The target is a YlbF family regulator from Candidatus Izimaplasma, or possibly one domain of it. The binding site is an extended, mostly helical surface that mixes hydrophobic and charged side chains, and the design facing it is a 92-residue minibinder.

Target sequence: MEQQIIENVYELIDELKQSLRYKRLLVLKQQIEESSVIQEKVAAFQQWNDAYNDVKKYGQYHPDLQHTRTQFRKVKQALYEDSIVAEYKRLEQEIQQRLDSISAQIAQAISTKIKHPNELGILNRH

Starting binder: DDDEEEEADNEEALDEIRQNPGLGGQSIQIDWMLKALEAGAKFLRAIEKFEEAGGEDPELLKEVEEAAEEFQRKMARFNRVAAAWAEWRRNN

Here is the predicted structure of the unmutated complex.
Amino acid sequence: MEQQIIENVYELIDELKQSLRYKRLLVLKQQIEESSVIQEKVAAFQQWNDAYNDVKKYGQYHPDLQHTRTQFRKVKQALYEDSIVAEYKRLEQEIQQRLDSISAQIAQAISTKIKHPNELGILNRH
Amino acid sequence: DDDEEEEADNEEALDEIRQNPGLGGQSIQIDWMLKALEAGAKFLRAIEKFEEAGGEDPELLKEVEEAAEEFQRKMARFNRVAAAWAEWRRNN
């Protein structure tokens, strides 16, 4: 049982890295980085996000709050509606969920193998 | 904690997130999580080899200790990236 859990964790990481979903994620990431259309949307997102955050510090009655929020939501929608970006974000969430599961199994396996609680605490806190 | 190496890691993590707002923060966190988990798997395998050899081989013990330190280092970096991403999200 314990040996099977350890072997399974190592194999799960390798299976994730070789999975079609993970490989597709890397391809989409590269496409996003190389696409001038998407990078324009990213730049607009960054510009209006910064503007909105700057205005938001001063409270809900700042005269520019509604305008900057509206513009930020507009550029955010344009970015996330891009089909490449949308697929990337969906796969990203799926990969995160798988990694959370693997992380829990690794934490359990390490706890089982380490007899001194201080060693486990040190590793988990750093 | 407050040492120069940790401050440099924090600044690098924040810079990575700033370069990819809205798209790259979780991706960067995933990359570092995967690196940390790979180090964790190697640490577990080093422990397994040490135990299979009788739990007294000093060269295998050294491999266990080195793998533990690498896992600790990778986990610390992952935690810094995760904190930077959470801070960015809180402000956005």

None of these binders has been made or assayed, so every structure and outcome is a prediction. Replacements are always in the binder, and the residues they contact are the target's. Each mutant is built from and compared with the reference, the best design so far.

The first mutant combines p.Glu38His, p.Leu44Phe and p.Gln72Ser. In the binder's second helix, Glu38 forms a salt bridge with target Lys17 and Leu44 lies against Ala109 and Ile110; Gln72, in the third helix, has no lasting contact. The mutant ranks far worse and cannot be placed reliably on the target. The lost charge or the bulkier ring could each be responsible.

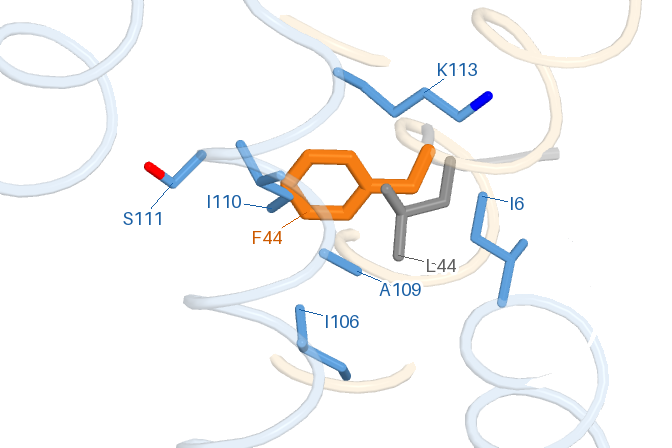
The p.Leu44Phe replacement overlaid on the reference pose near target Ala109 and Ile110, with the old side chain gray, the new one orange and target residues blue. Throughout, dashed lines are the polar contacts of just the one model drawn; the text counts only contacts that most of the models share.

Next come p.Glu38Gln, p.Glu51Asp and p.Asn92Leu. The two glutamates pair with target Lys17 and Lys113, while the binder's terminal Asn92 hydrogen-bonds to Asn49 and Asn53. This is a much poorer predicted binder, with no dependable pose. Neutralizing one acid, shortening another and removing an amide may all undermine polar contacts.

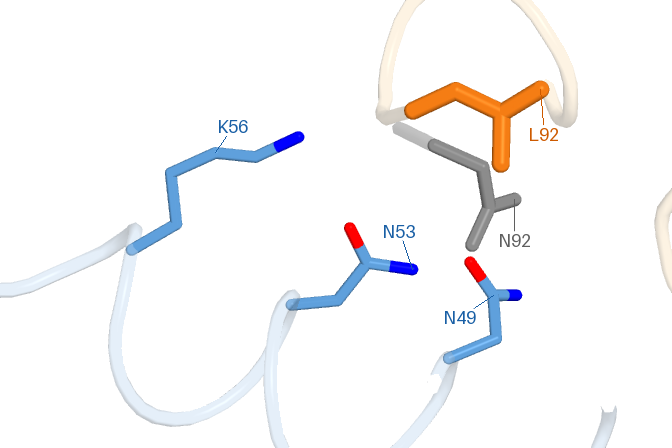
The p.Asn92Leu replacement overlaid on the reference pose beside target Asn49, Asn53 and Lys56.

A single replacement, p.Ala41Leu, enlarges a second-helix residue that rests on target Tyr10. It is computed to be unfavorable. Leucine reaches Val9, Ile13 and Ile106 as well as Tyr10, but binder Leu37 loses Ile102. The larger side chain probably crowds a snug fit, so added contacts need not mean improvement.

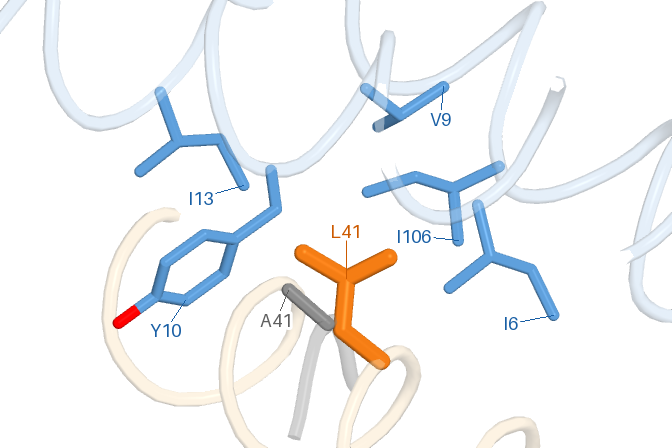
The p.Ala41Leu replacement among target Val9, Tyr10, Ile13 and Ile106.

One turn away, p.Leu37Tyr alters a leucine nestled among target Leu99, Ile102, Ser103 and Ile106. The mutant is far inferior by the score, and its position on the target is uncertain. A rigid ring tipped with a hydroxyl is probably too large and polar for this mostly hydrophobic spot.

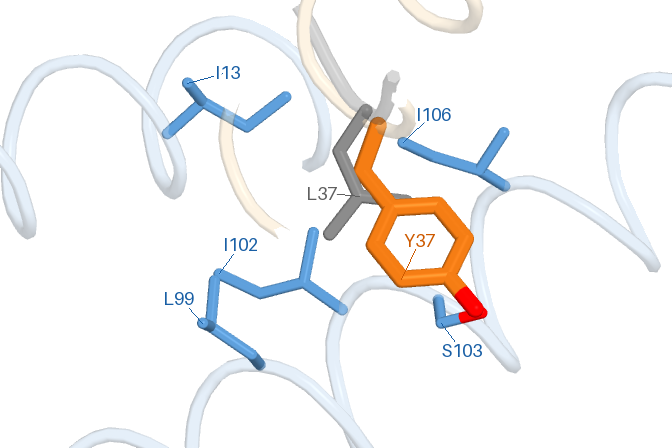
The p.Leu37Tyr replacement overlaid on the reference pose near target Leu99, Ile102 and Ile106.

The following mutant carries p.Ile30Leu, p.Asp31Gln and p.Asn92Tyr. Binder Ile30, in the second helix, packs against target Glu92, Ile95, Gln96 and Leu99, its neighbor Asp31 has no steady partner, and Asn92 bonds to Asn49 and Asn53. The combination ranks far worse, without a trustworthy pose. Altered branching at position 30 or loss of the terminal amide might matter, but neither is tested alone.

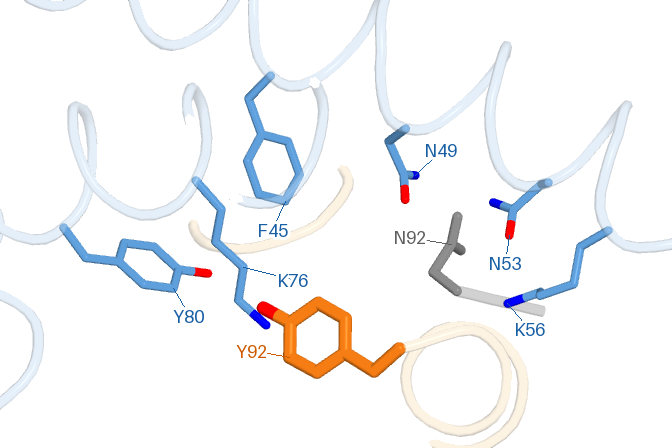
The p.Asn92Tyr replacement overlaid on the reference pose near target Asn49, Asn53 and Lys76.

With p.Glu48Ser, the second helix loses a negative charge that sits close to target Glu7. The ranking is essentially unchanged, and the reference stays. Serine hydrogen-bonds to Gln3, while binder Asn92 loses its bond to Asn49. The repulsion may have been mild, or its relief offset elsewhere.

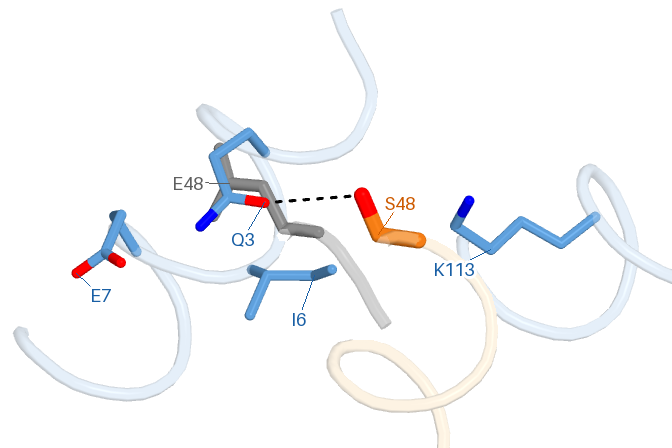
The p.Glu48Ser replacement near target Gln3 and Glu7.

At the end of the third helix, p.Asn91Gln lengthens a residue that only grazes target Asn53 and Lys56. The mutant is level with the reference by the score and is not kept. Its backbone hydrogen bond to Lys56 apparently adds little at this edge of the interface.

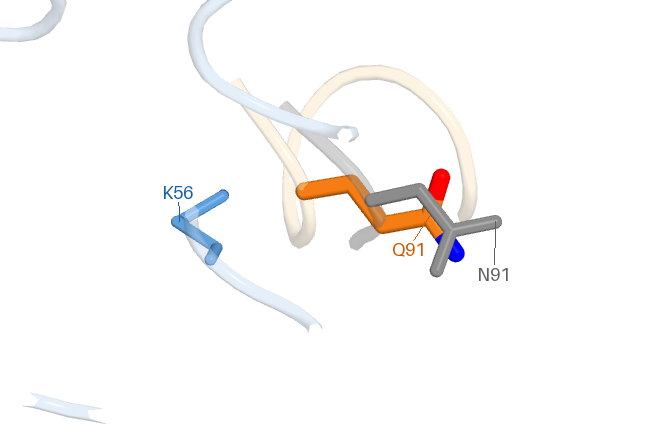
The p.Asn91Gln replacement beside target Lys56.

Then p.Arg18Tyr, p.Gln26Glu and p.Arg45Met are made together. Binder Arg18, in the first helix, brushes target Gln46; in the second, Gln26 leans on Glu92 and Arg45 has no steady contact. The mutant is expected to be a weaker binder, and its pose is unreliable. Placing an acid beside target Glu92 is one plausible cause.

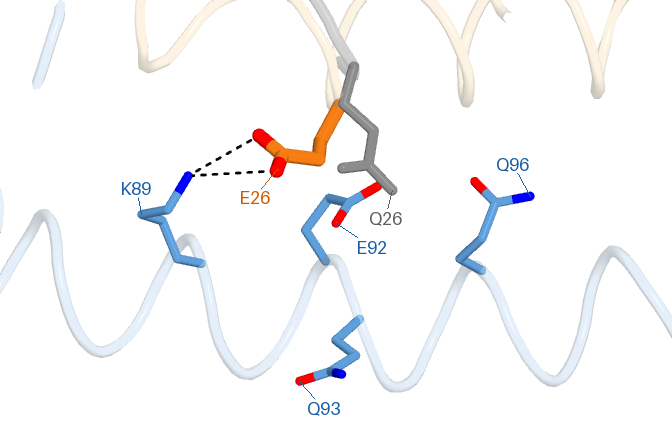
The p.Gln26Glu replacement near target Lys89, Glu92, Gln93 and Gln96.

Another mutant joins p.Leu37His, p.Phe43Met and p.Asn91Asp. Binder Leu37 occupies the patch around target Ile102 and Ile106, Phe43 on the same helix covers Ile110 and Ile114, and Asn91 is peripheral. The set is computed to be highly unfavorable, with no convincing placement. Histidine, like tyrosine, would bury a polar ring at position 37, although the other replacements may contribute.

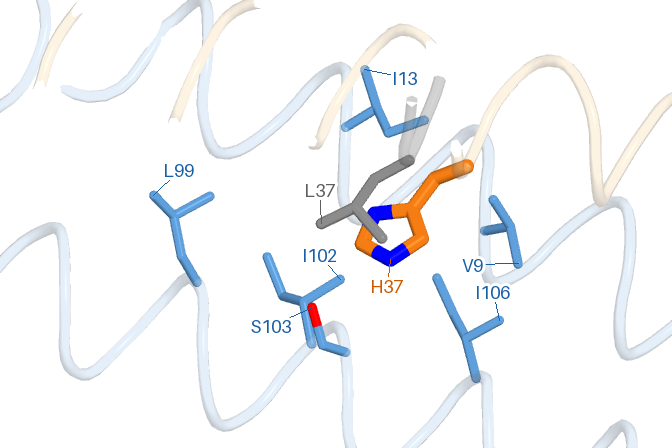
The p.Leu37His replacement near target Ile13, Leu99, Ile102 and Ile106.

In p.Met33Gln, a second-helix methionine that touches target Leu99 becomes an amide of similar length. The mutant ranks far better and becomes the reference. Glutamine keeps the Leu99 packing and hydrogen-bonds to Gln96, Asp100, Ser103 and the Leu99 backbone. Its ability to both donate and accept hydrogen bonds likely suits this polar rim of the hydrophobic patch.

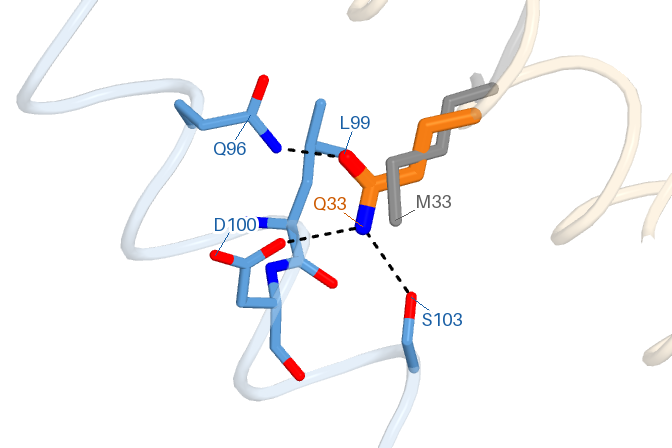
The p.Met33Gln replacement with target Gln96, Leu99, Asp100 and Ser103.

On this background, p.Gln26Asp changes a residue that packs against target Glu92 and hydrogen-bonds to Gln93. The result is a poorer predicted binder. Aspartate gains a salt bridge to Lys89 but gives up the old contacts and sits close to the negative Glu92. Repulsion probably outweighs the new pairing, which fits the earlier mutant containing Glu26.

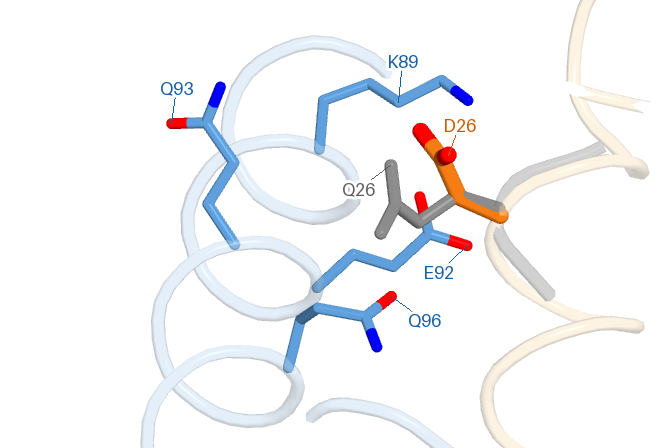
The p.Gln26Asp replacement near target Lys89, Glu92 and Gln93.

The next set is p.Leu23Val, p.Gln33Lys and p.Trp88His. Binder Leu23, in the loop before the second helix, touches target Val42 and Leu79, Gln33 holds its hydrogen-bond network, and third-helix Trp88 rests on Phe45. The mutant is far inferior by the score. The binder shifts, and the smaller valine and histidine make only glancing contacts, while lysine keeps Leu99 and trades the network for a salt bridge to Asp100. Any of these changes could contribute.

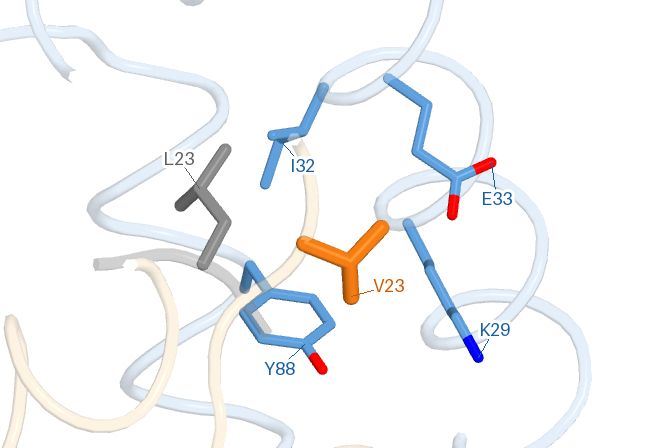
The p.Leu23Val replacement near target Ile32 and Tyr88, with the old binder overlaid on the new pose.

Early in the second helix, p.Ser27Arg replaces a serine whose steady contact is a backbone hydrogen bond to target Glu92. It ranks about the same, so the reference is retained. Arginine keeps that bond and reaches Leu25, but the binder's loop rearranges, with Pro21 leaving Phe45 and Gln46. Gains and losses may cancel.

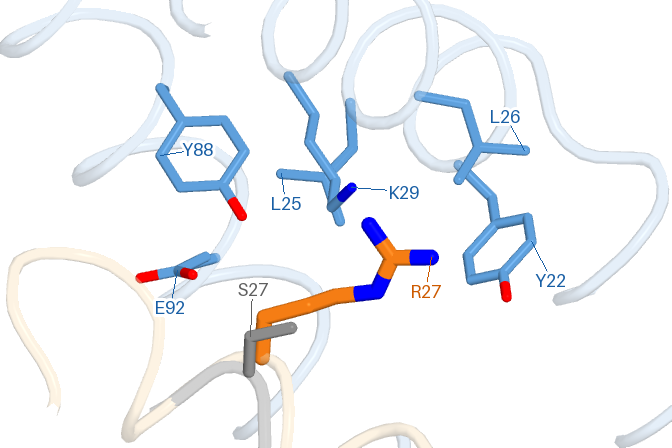
The p.Ser27Arg replacement near target Leu25, Lys29 and Glu92.

The same serine changes in a mutant combining p.Ser27Phe, p.Glu52Ala and p.Arg77Tyr. Neither binder Glu52, in the second helix, nor Arg77, in the third, steadily touches the target. This is a better predicted binder, and all three replacements enter the reference. Phenylalanine keeps the backbone bond and packs against Leu25, Leu26 and Lys29, while Ala52 and Tyr77 remain without steady partners. The ring is the likeliest contributor, though this mutant alone cannot establish that.

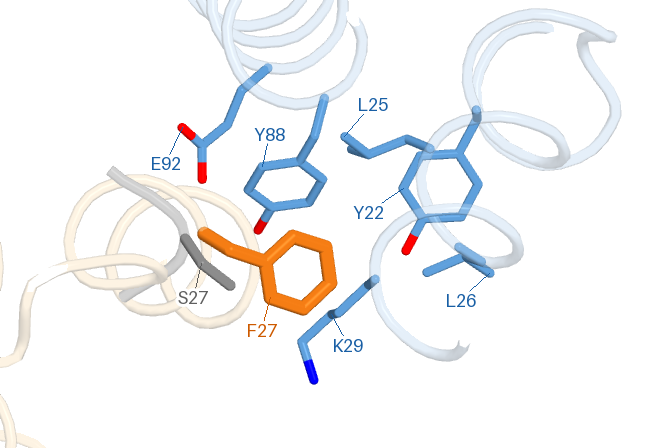
The p.Ser27Phe replacement with target Leu25, Leu26, Lys29 and Glu92.

A further mutant has p.Phe27Ser, p.Gln33Lys and p.Met75Glu. These remove the ring from target Leu25, Leu26 and Lys29, the amide from Gln96, Asp100 and Ser103, and a third-helix methionine with no steady contact. It ranks worse. Serine hydrogen-bonds to Tyr88 and Glu92, lysine retains only Leu99 and Ser103, and Glu75 finds no partner. The new bonds seemingly fail to compensate for what is lost.

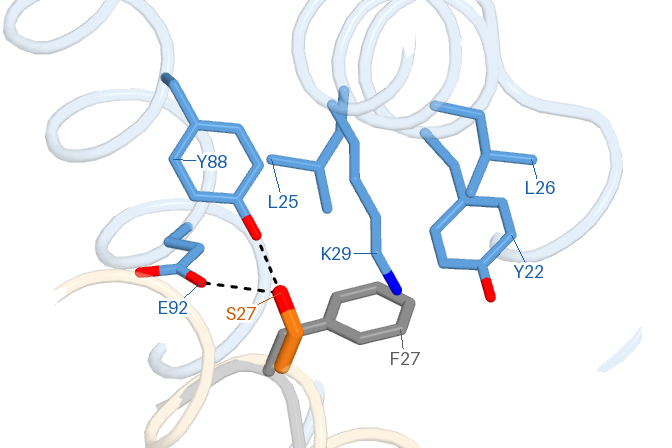
The p.Phe27Ser replacement of the combined mutant near target Leu25, Tyr88 and Glu92.

Made alone, p.Phe27Ser takes the ring off target Leu25, Leu26 and Lys29 while leaving binder Ala52 and Tyr77 in place. The mutant is expected to be a weaker binder. Serine keeps just the backbone bond to Glu92, and the binder's loop loses contacts with Tyr80 and Lys89. This isolates a benefit of Phe27, probably from covering hydrophobic surface, and means the previous decline cannot simply be blamed on Lys33.

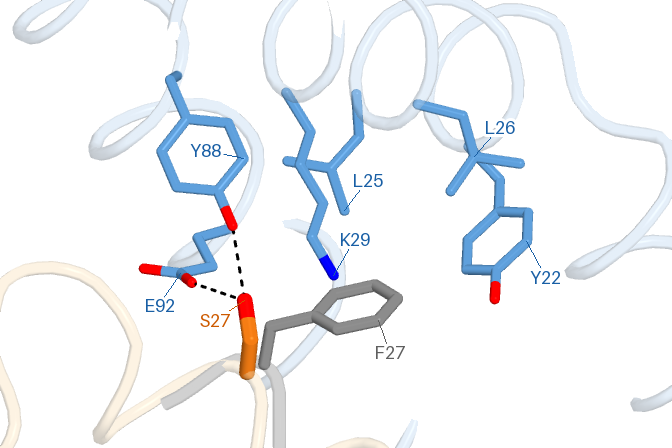
The p.Phe27Ser replacement alone near target Leu25, Leu26 and Lys29.

The best design overall therefore carries p.Ser27Phe, p.Met33Gln, p.Glu52Ala and p.Arg77Tyr. It ranks far better than the start, and its interface is predicted with confidence.

Final binder: DDDEEEEADNEEALDEIRQNPGLGGQFIQIDWQLKALEAGAKFLRAIEKFEAAGGEDPELLKEVEEAAEEFQRKMAYFNRVAAAWAEWRRNN

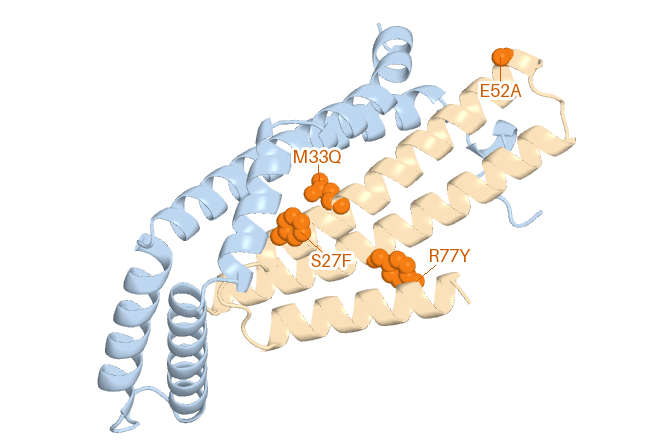
The final complex, with the target pale blue, the binder pale orange and side chains that differ from the start as orange spheres.

The predictions favor a second helix that lays well-fitted hydrophobic side chains along the target. The clearest preferences are an aromatic ring at binder position 27 over target Leu25 and Leu26, leucine at 37 against Ile102 and Ile106, and a small residue at 41 beside Tyr10. Neutral amides suit the polar rim, above all Gln33 facing target Gln96, Asp100 and Ser103, and also Gln26 beside target Glu92.

Binder Leu23, Ile30, Phe43, Leu44 and Trp88 supply further packing, Glu38 and Glu51 pair with target Lys17 and Lys113, and binder Asn92 bonds to target Asn49 and Asn53. These seem worth keeping, though they were changed only in combinations. Binder positions 48 and 91 tolerate the single replacements tried, and no separate benefit is shown for Ala52 or Tyr77. The predictions argue against polar rings at 37, extra bulk at 41, an acid at 26, and giving up the ring at 27 for serine.